Researcher: What surface does this nanobody cover on its target, the bacterial ribonuclease VapC?

Target sequence: MIALDTSSLISYMAGDEGADVEAVDLALEHKQGVLPPIVLAEMLSDPRLPASVADLLRELPLLPLHDGFWERSGLLRARLIRQGRKAPLADSLIAQTCIDNDVPLITRDTDFRPFERLGGLRLAP

Starting nanobody: EVQLVESGGGLVQAGGSLRLFCAASGFTVSDYNMSWLRQAPGKRREWVALILRAGIPLYADSVKDRFTISRDNAKNTVSLQMNSLKPEDTAIYFCARGRMPLLGLLSTGKVYWGQGTQVTVSS

Computed backbone of the complex, before any changes:
């Protein structure tokens, strides 16, 4: 199981190149791709999203939110802020979802690097 | 070098069907996202269908459930089955490889186009 971030999903569908796009392709081909629920919400927030894309996203398994998720997410974010990092709330929620489920995250957004170093998030590739 | 050649266009009555073909050379179609786009007179080119490298087809809302994109890896072709055609489907249809504007995103990479094939749907 490997989690897909909004940035790499958009880039994959757009036909961009990169190691993250190659990983998304393999994840979809092998039916290993999963979504943090926040990523589904972000993708569906685009009112121009084609229905076929929405259907694809709805077919991907969602990572569950575990007991204490919201509190742990806030504390994770506070830890990064205390270390001088800009830790957007949405990224903190995505990172905590992946940490709680012990799955790596595919992303091209460099804002996730502090979550790997300081928060226990695993990034793929 | 990379070439895309569309065929199968023509004149068809509303409610009819037509199948377009795109013969690719210089690359393997299954290594790329492949698309069909169309341009009606006086309108900008619009995305119609996309088949992802993983083989998952995606469609514009205007053609969903009427059009089917597919590829034949042995023949290195992409096709578009168009059913229940409407006069508003009248356009030049293009096969494309590369970065495509999906969801309104501007592509930053090179896009390869064919010459296009005319589809005309009469009332």
């Amino acid at each position: 199981m490997i989690a897909l971030d909004t940035s790499s999903l958009i880039s994959y569908m757009a036909g961009d190149e990169g190691a993250d796009v190659e990983a998304v392709d393999l994840a979809l081909e092998h039916k290993q791709g999963v979504l943090p629920p926040i990523v589904l919400a972000e993708m569906l927030s685009d009112p121009r999203l084609p229905a076929s894309v929405a259907d694809l996203l709805r077919e991907l398994p969602l990572l569950p939110l575990h007991d204490g998720f919201w509190e742990r997410s806030g504390l994770l974010r506070a830890r990064l802020i205390r270390q001088g990092r800009k830790a957007p709330l949405a990224d903190s929620l995505i990172a905590q979802t992946c940490i709680d489920n012990d799955v790596p995250l595919i992303t091209r957004d460099t804002d996730f690097r502090p979550f790997e170093r300081l928060g226990g998030l695993r990034l793929a590739p | 070098e990379v070439q895309l050649v569309e065929s199968g266009g023509g004149l068809v009555q509303a409610g009819g069907s037509l199948r377009l073909f795109c013969a690719a050379s210089g690359f393997t179609v299954s290594d790329y996202n492949m698309s069909w786009l169309r341009q009606a007179p006086g309108k900008r080119r619009e995305w119609v269908a996309l088949i992802l490298r993983a083989g998952i087809p995606l469609y514009a809302d205007s053609v969903k459930d009427r059009f089917t994109i597919s590829r034949d890896n042995a023949k290195n072709t992409v096709s578009l089955q168009m059913n229940s055609l409407k006069p508003e489907d009248t356009a030049i249809y293009f096969c494309a490889r590369g970065r495509m504007p999906l969801l309104g995103l501007l592509s930053t990479g090179k896009v390869y186009w064919g010459q296009g094939t005319q589809v005309t749907v009469s009332s």

Modeller: It covers several helices and adjoining loops, where hydrophobic side chains lie among acidic ones. Every structure and outcome here is computed, with each verdict resting on a predicted interface and none on an experiment. Numbering is sequential along each chain, not by an antibody scheme. Each round changes the best nanobody so far, the template, and is compared with it.

Researcher: What happens on changing leucine 58 to valine, in CDR2?

Modeller: Predicted affinity falls sharply. Leu58 rests against the target's Ser52, Val53 and Leu56, and the variant cannot be placed with confidence. Valine is also hydrophobic, but probably too short to reach that helix.

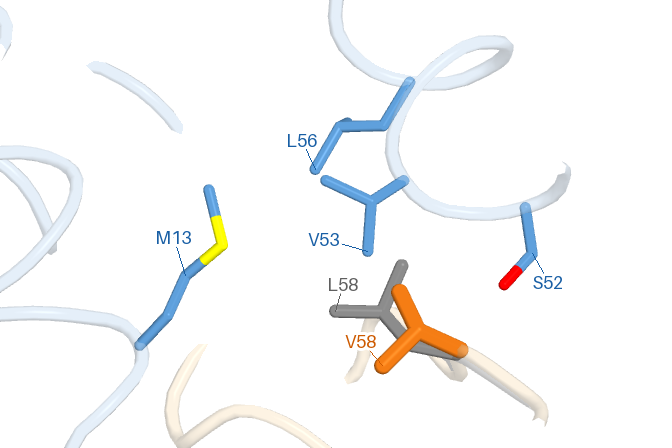
Leucine 58 to valine, with the old side chain gray, the new one orange, and target Met13, Ser52, Val53 and Leu56 blue. These views use one predicted model apiece and draw its polar contacts as dashes; some don't hold up in repeat predictions, and the text doesn't count them.

Researcher: And arginine 99 to glutamine, in CDR3?

Modeller: Predicted affinity is about the same, so the template stays. Arg99 touches the target's Gly15 and forms a salt bridge with Asp16, while glutamine makes no lasting contact. Nearby binder leucines gain and lose partners, which may offset the missing charge pair.

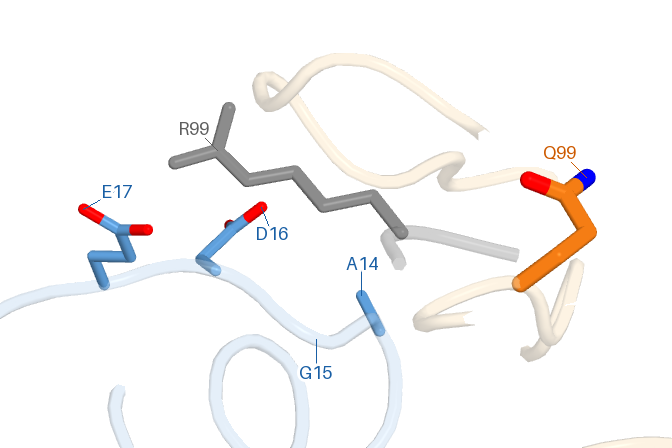
Arginine 99 to glutamine, beside target Ala14, Gly15, Asp16 and Glu17.

Researcher: What about leucine 102 to glycine, in the same loop?

Modeller: That is expected to reduce affinity. Leu102 covers the target's Met13, and glycine has no side chain to take over. In CDR2, Leu52 also loses Met13, and Ala54 loses its backbone hydrogen bonds to the target.

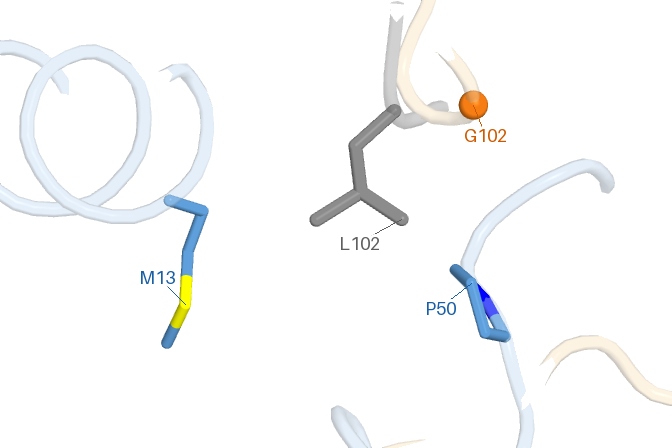
Leucine 102 to glycine, with target Met13 and Pro50.

Researcher: How does alanine 54 to aspartate fare in CDR2?

Modeller: It is computed to be strongly unfavorable. The Ala54 backbone hydrogen-bonds to the target's Tyr12 and Asp25, whereas the variant has no reliable binding arrangement. A negative charge here is probably repelled by the target's Asp25 and Glu29.

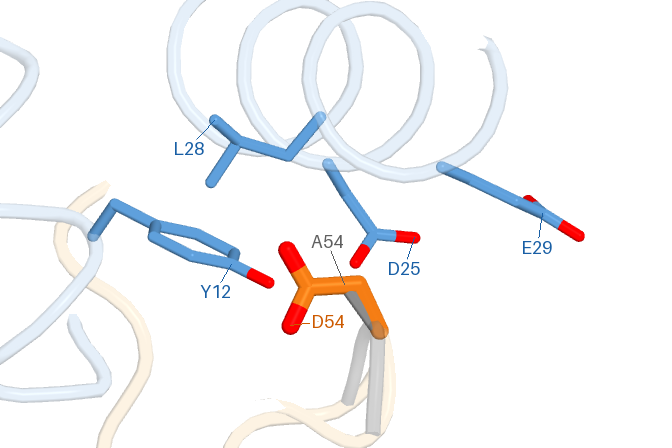
Alanine 54 to aspartate, laid onto the earlier pose, near target Tyr12, Asp25, Leu28 and Glu29.

Researcher: Suppose a round combines arginine 53 to tyrosine with arginine 99 to isoleucine?

Modeller: Predicted affinity decreases greatly. In the template, CDR2's Arg53 forms salt bridges with the target's Glu22 and Asp25, and CDR3's Arg99 with Asp16. Neither replacement can pair with those charges, and no convincing complex emerges. This round alone cannot divide the blame.

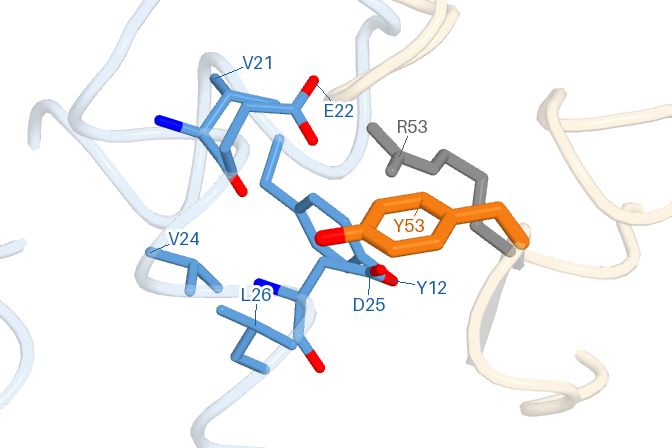
Arginine 53 to tyrosine, laid onto the earlier pose, near target Tyr12, Glu22 and Asp25.

Researcher: And arginine 53 to tyrosine alone?

Modeller: It is predicted to diminish binding severely. Again the nanobody has no dependable placement, so this change is damaging even with Arg99 intact. The acidic patch at the target's Glu22 and Asp25 appears to need a positive partner, which tyrosine cannot supply.

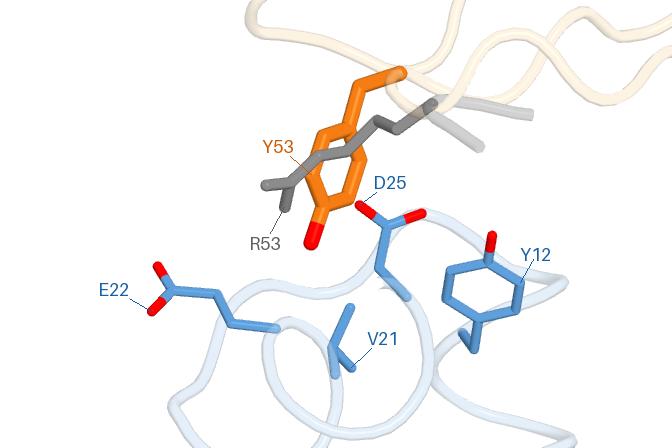
Arginine 53 to tyrosine, with target Tyr12, Val21, Glu22 and Asp25.

Researcher: What does leucine 102 to lysine do?

Modeller: Predicted affinity falls. Lysine fails to hold leucine's contact with the target's Met13, although the binder's Met100 now reaches that residue. Together with the glycine result, this suggests that position 102 needs hydrophobic bulk, and that a long chain with a charged tip is a poor substitute.

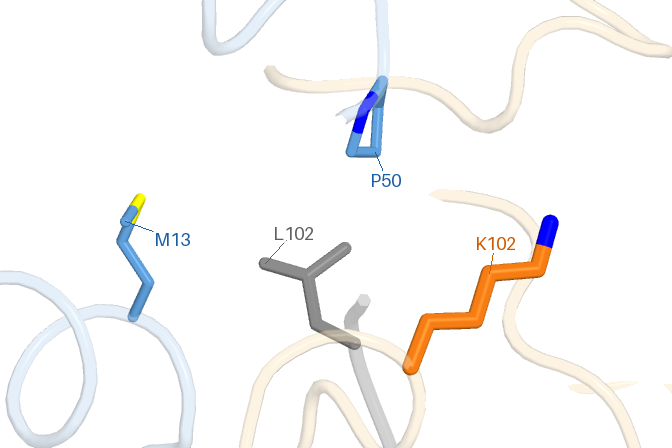
Leucine 102 to lysine, with target Met13 and Pro50.

Researcher: How about leucine 52 to tryptophan, with arginine 99 to phenylalanine?

Modeller: The pair is expected to reduce affinity greatly. CDR2's Leu52 sits against the target's Tyr12 and Met13, and CDR3's Arg99 against Gly15 and Asp16. With both replaced, the nanobody's position becomes uncertain. Tryptophan may be too bulky for leucine's space, but neither change is isolated.

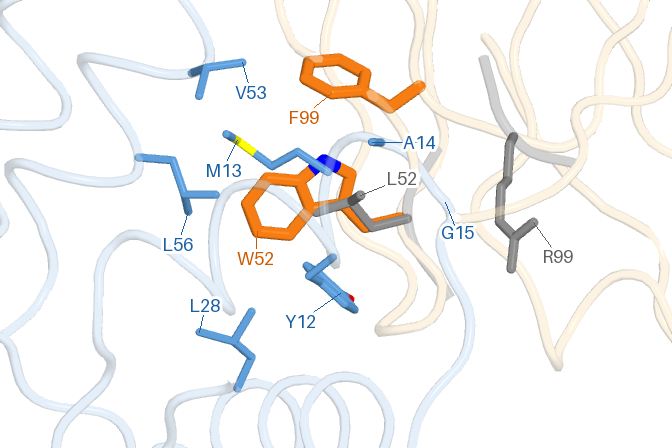
Leucine 52 to tryptophan and arginine 99 to phenylalanine, near target Tyr12, Met13, Ala14 and Gly15.

Researcher: What comes of leucine 103 to phenylalanine, in CDR3?

Modeller: Predicted affinity rises, and this becomes the template. Leucine lies against the target's Leu49 and Pro50, whereas the ring meets Ile10, Met43 and Asp46. The binder's Met100 also settles against the target's Met13 and Val53. This new, largely hydrophobic packing seems to outweigh the losses in CDR2, where Leu52 leaves Met13 and Ala54 gives up its backbone hydrogen bonds.

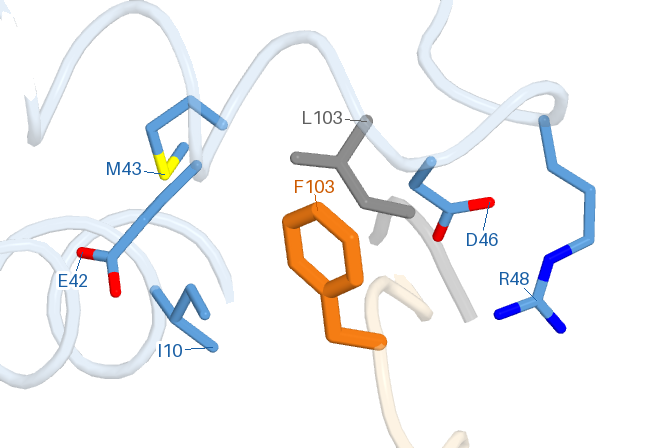
Leucine 103 to phenylalanine, with the old binder laid onto the new pose, near target Ile10, Met43 and Asp46.

Researcher: And leucine 52 to isoleucine, with tyrosine 59 to asparagine, both in CDR2?

Modeller: Together they are computed to be highly unfavorable. Leu52 rests on the target's Tyr12, but isoleucine only grazes Tyr12 and Leu28. Position 59 keeps its backbone hydrogen bond to the target's Ser52. In CDR3, Met100 loses its packing and Phe103 loses the target's Met43. Isoleucine's different branching may unsettle the fit, though removing the tyrosine ring could also matter.

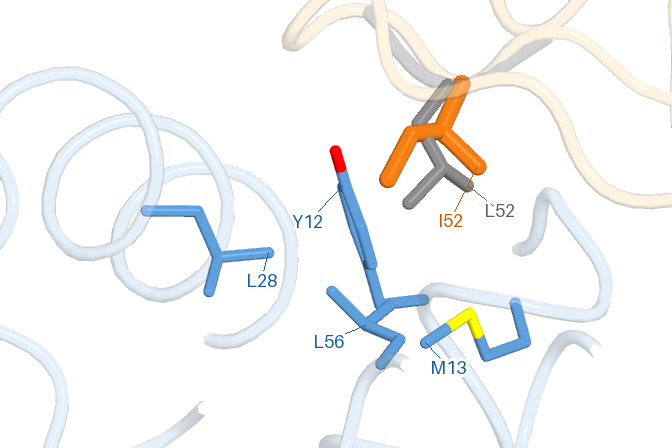
Leucine 52 to isoleucine, with target Tyr12, Met13, Leu28 and Leu56.

Researcher: What about methionine 100 to leucine, in CDR3?

Modeller: That is predicted to diminish binding. Methionine reaches the target's Met13 and Val53, while leucine holds neither, and the binder's Phe103 comes away from the target's Ile10 and Met43. Some polar contacts return elsewhere without making up the difference. A slender, flexible chain probably fits here better than a branched one.

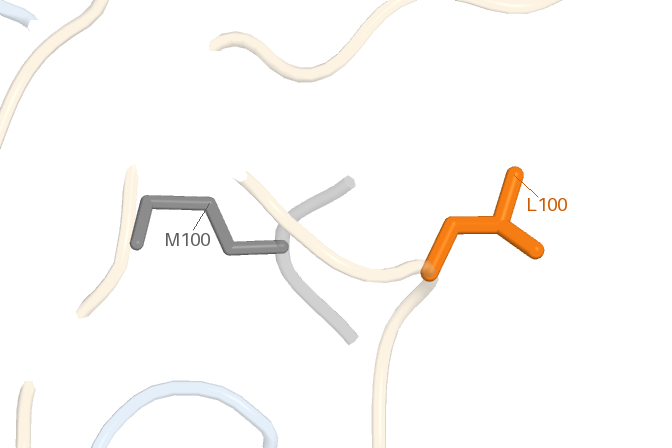
Methionine 100 to leucine, with the old binder laid onto the new pose.

Researcher: How does leucine 50 to phenylalanine turn out, in CDR2?

Modeller: Predicted affinity decreases steeply. Leu50 only brushes the target's Met13, yet the variant yields no trustworthy complex. So light a contact does not explain the loss, though the ring might crowd neighbouring binder residues.

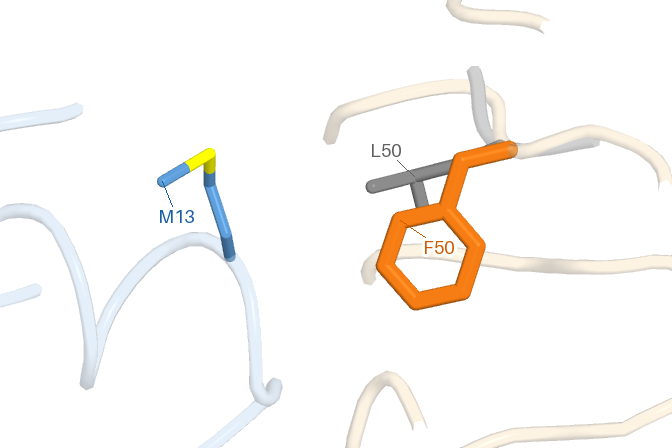
Leucine 50 to phenylalanine, beside target Met13.

Researcher: And arginine 97 to isoleucine, at the base of CDR3?

Modeller: It is expected to reduce affinity by a large margin. Arg97 has only a glancing contact with the target's Glu17, and isoleucine has no stable partner there. The contacts leave the size of the effect unexplained. Arginine may help shape the loop.

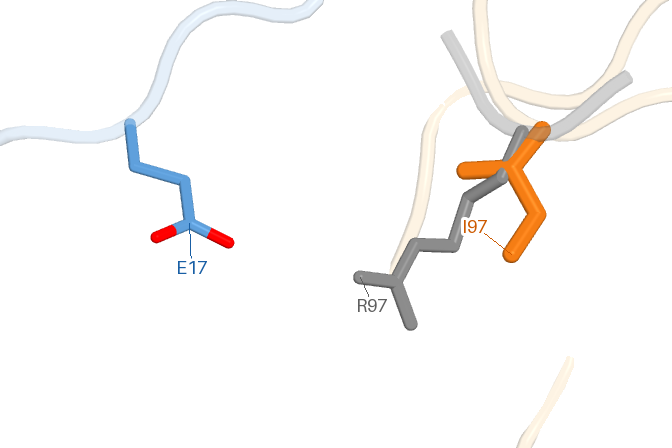
Arginine 97 to isoleucine, beside target Glu17.

Researcher: What does arginine 99 to glutamine do on the template carrying Phe103?

Modeller: Here it is predicted to boost binding, and it is carried forward. In this template, Arg99 holds the target's Ala14 through a hydrogen bond between backbones, with no salt bridge to Asp16. Glutamine keeps that bond and adds one from its side chain to the Ala14 backbone. The binder's Ala54, Leu58 and Lys64 also gain contacts with the target's Glu29, Met13 and Asp55, respectively. A previously neutral change may help now because there is no salt bridge to sacrifice.

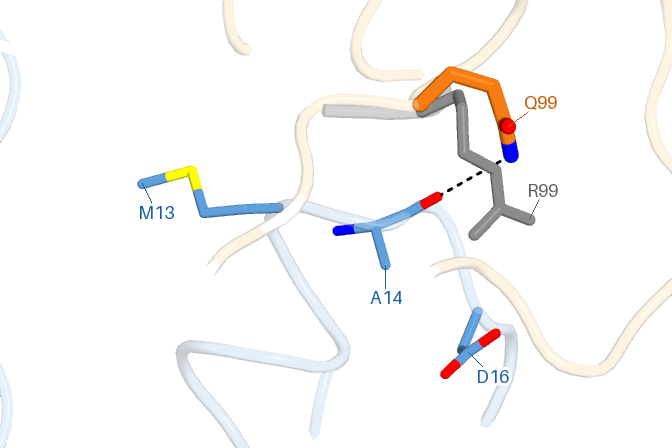
Arginine 99 to glutamine, with target Met13, Ala14 and Asp16.

Researcher: What about glycine 104 to aspartate, with threonine 108 to histidine, both in CDR3?

Modeller: Predicted affinity decreases. Asp104 forms a salt bridge with the target's Arg48, where glycine has no lasting contact, but His108 loses threonine's backbone hydrogen bond to the target's Asp16. The binder's Asn33 also stops packing against the target's Tyr12, among other shifts. A new charge pair does not guarantee a net gain, and either change could be responsible.

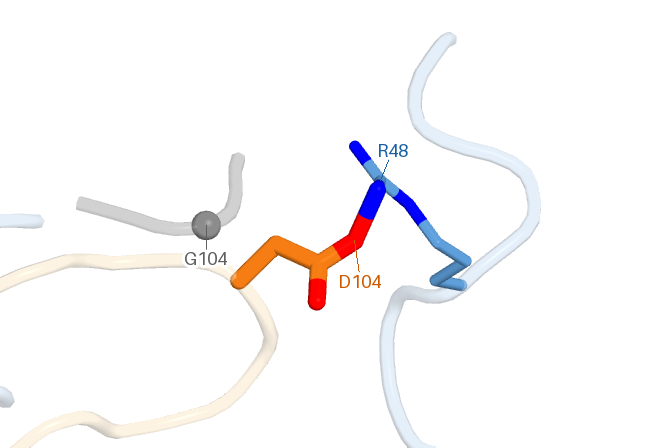
Glycine 104 to aspartate, beside target Arg48.

Researcher: And methionine 100 to tryptophan?

Modeller: This is computed to be unfavorable. Methionine nestles against the target's Met13 and Val53 and shares a backbone hydrogen bond with Met13, whereas tryptophan merely skims Ala14. Since leucine also falls short, shape seems to count for more here than hydrophobicity alone.

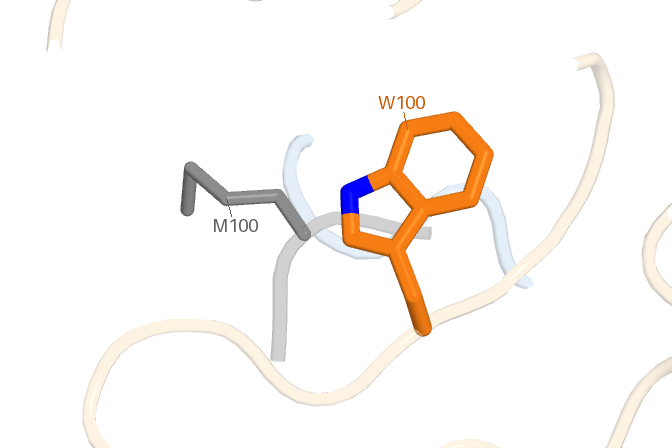
Methionine 100 to tryptophan, with the old binder laid onto the new pose.

Researcher: How about alanine 54 to isoleucine, with leucine 105 to tyrosine?

Modeller: The pair is expected to enhance affinity, and both join the template. In CDR2, isoleucine keeps alanine's contact with the target's Glu29 and extends to Leu28. In CDR3, tyrosine keeps leucine's contact with the target's Ile10, spreads over Ala14 and Asp16, and hydrogen-bonds to Asp16. The binder's Arg53 gains a salt bridge to Glu29, while Asn33 loses a hydrogen bond and Arg97 a salt bridge. Both larger side chains plausibly cover more surface, but neither can be credited alone.

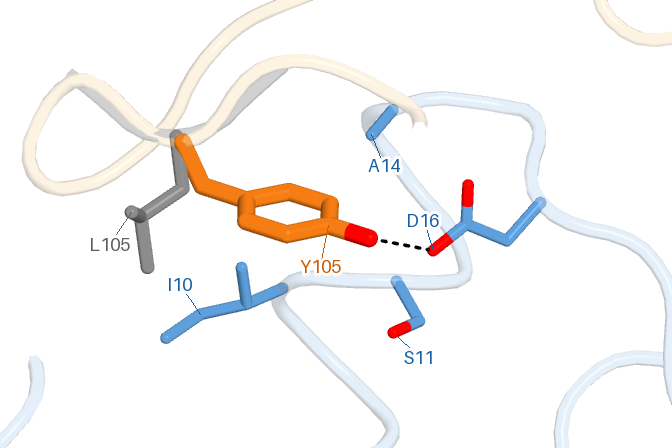
Leucine 105 to tyrosine, with target Ile10, Ser11, Ala14 and Asp16.

Researcher: Which design is best overall?

Modeller: The one combining alanine 54 to isoleucine, arginine 99 to glutamine, leucine 103 to phenylalanine and leucine 105 to tyrosine. Its predicted affinity is far above that of the starting nanobody, and its interface is modelled with confidence.

Its sequence is: EVQLVESGGGLVQAGGSLRLFCAASGFTVSDYNMSWLRQAPGKRREWVALILRIGIPLYADSVKDRFTISRDNAKNTVSLQMNSLKPEDTAIYFCARGQMPLFGYLSTGKVYWGQGTQVTVSS

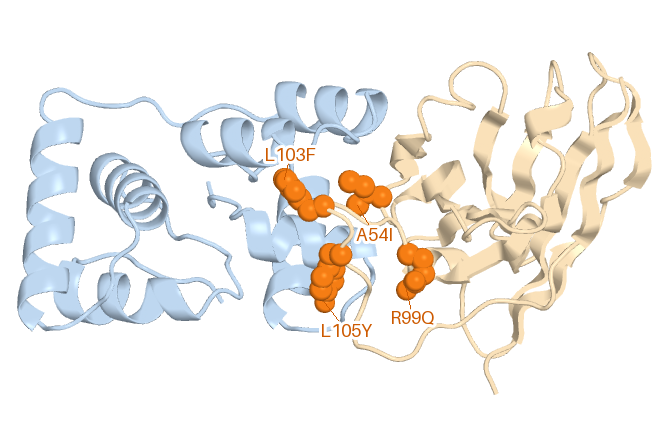
The whole final complex, with the target pale blue, the binder pale orange, and side chains that differ from the start as orange spheres.

Researcher: So what does this target want from a binder?

Modeller: The predictions favor closely fitted hydrophobic side chains over the target's Ile10, Tyr12, Met13, Met43, Val53 and Leu56. The binder supplies them with leucines at 52, 58 and 102, a flexible methionine at 100 and an aromatic ring at 103.

Around that core, they favor a positive charge at binder position 53, facing the target's Asp25 and Glu29, and, once Phe103 is present, glutamine at 99 to bond with the target's Ala14 backbone. The binder's Ile54 and Tyr105 are supported as a pair. Its framework adds Trp47 against the target's Pro50, and Lys64 opposite the target's Asp55, though neither is varied here.

The predictions argue against shortening the binder's Leu58, putting glycine or lysine at 102, making 100 branched or bulky, or presenting aspartate at 54 or tyrosine at 53 to the acidic helix. They also favor keeping Leu50 and Arg97, whose replacements are costly despite how little those residues touch the target.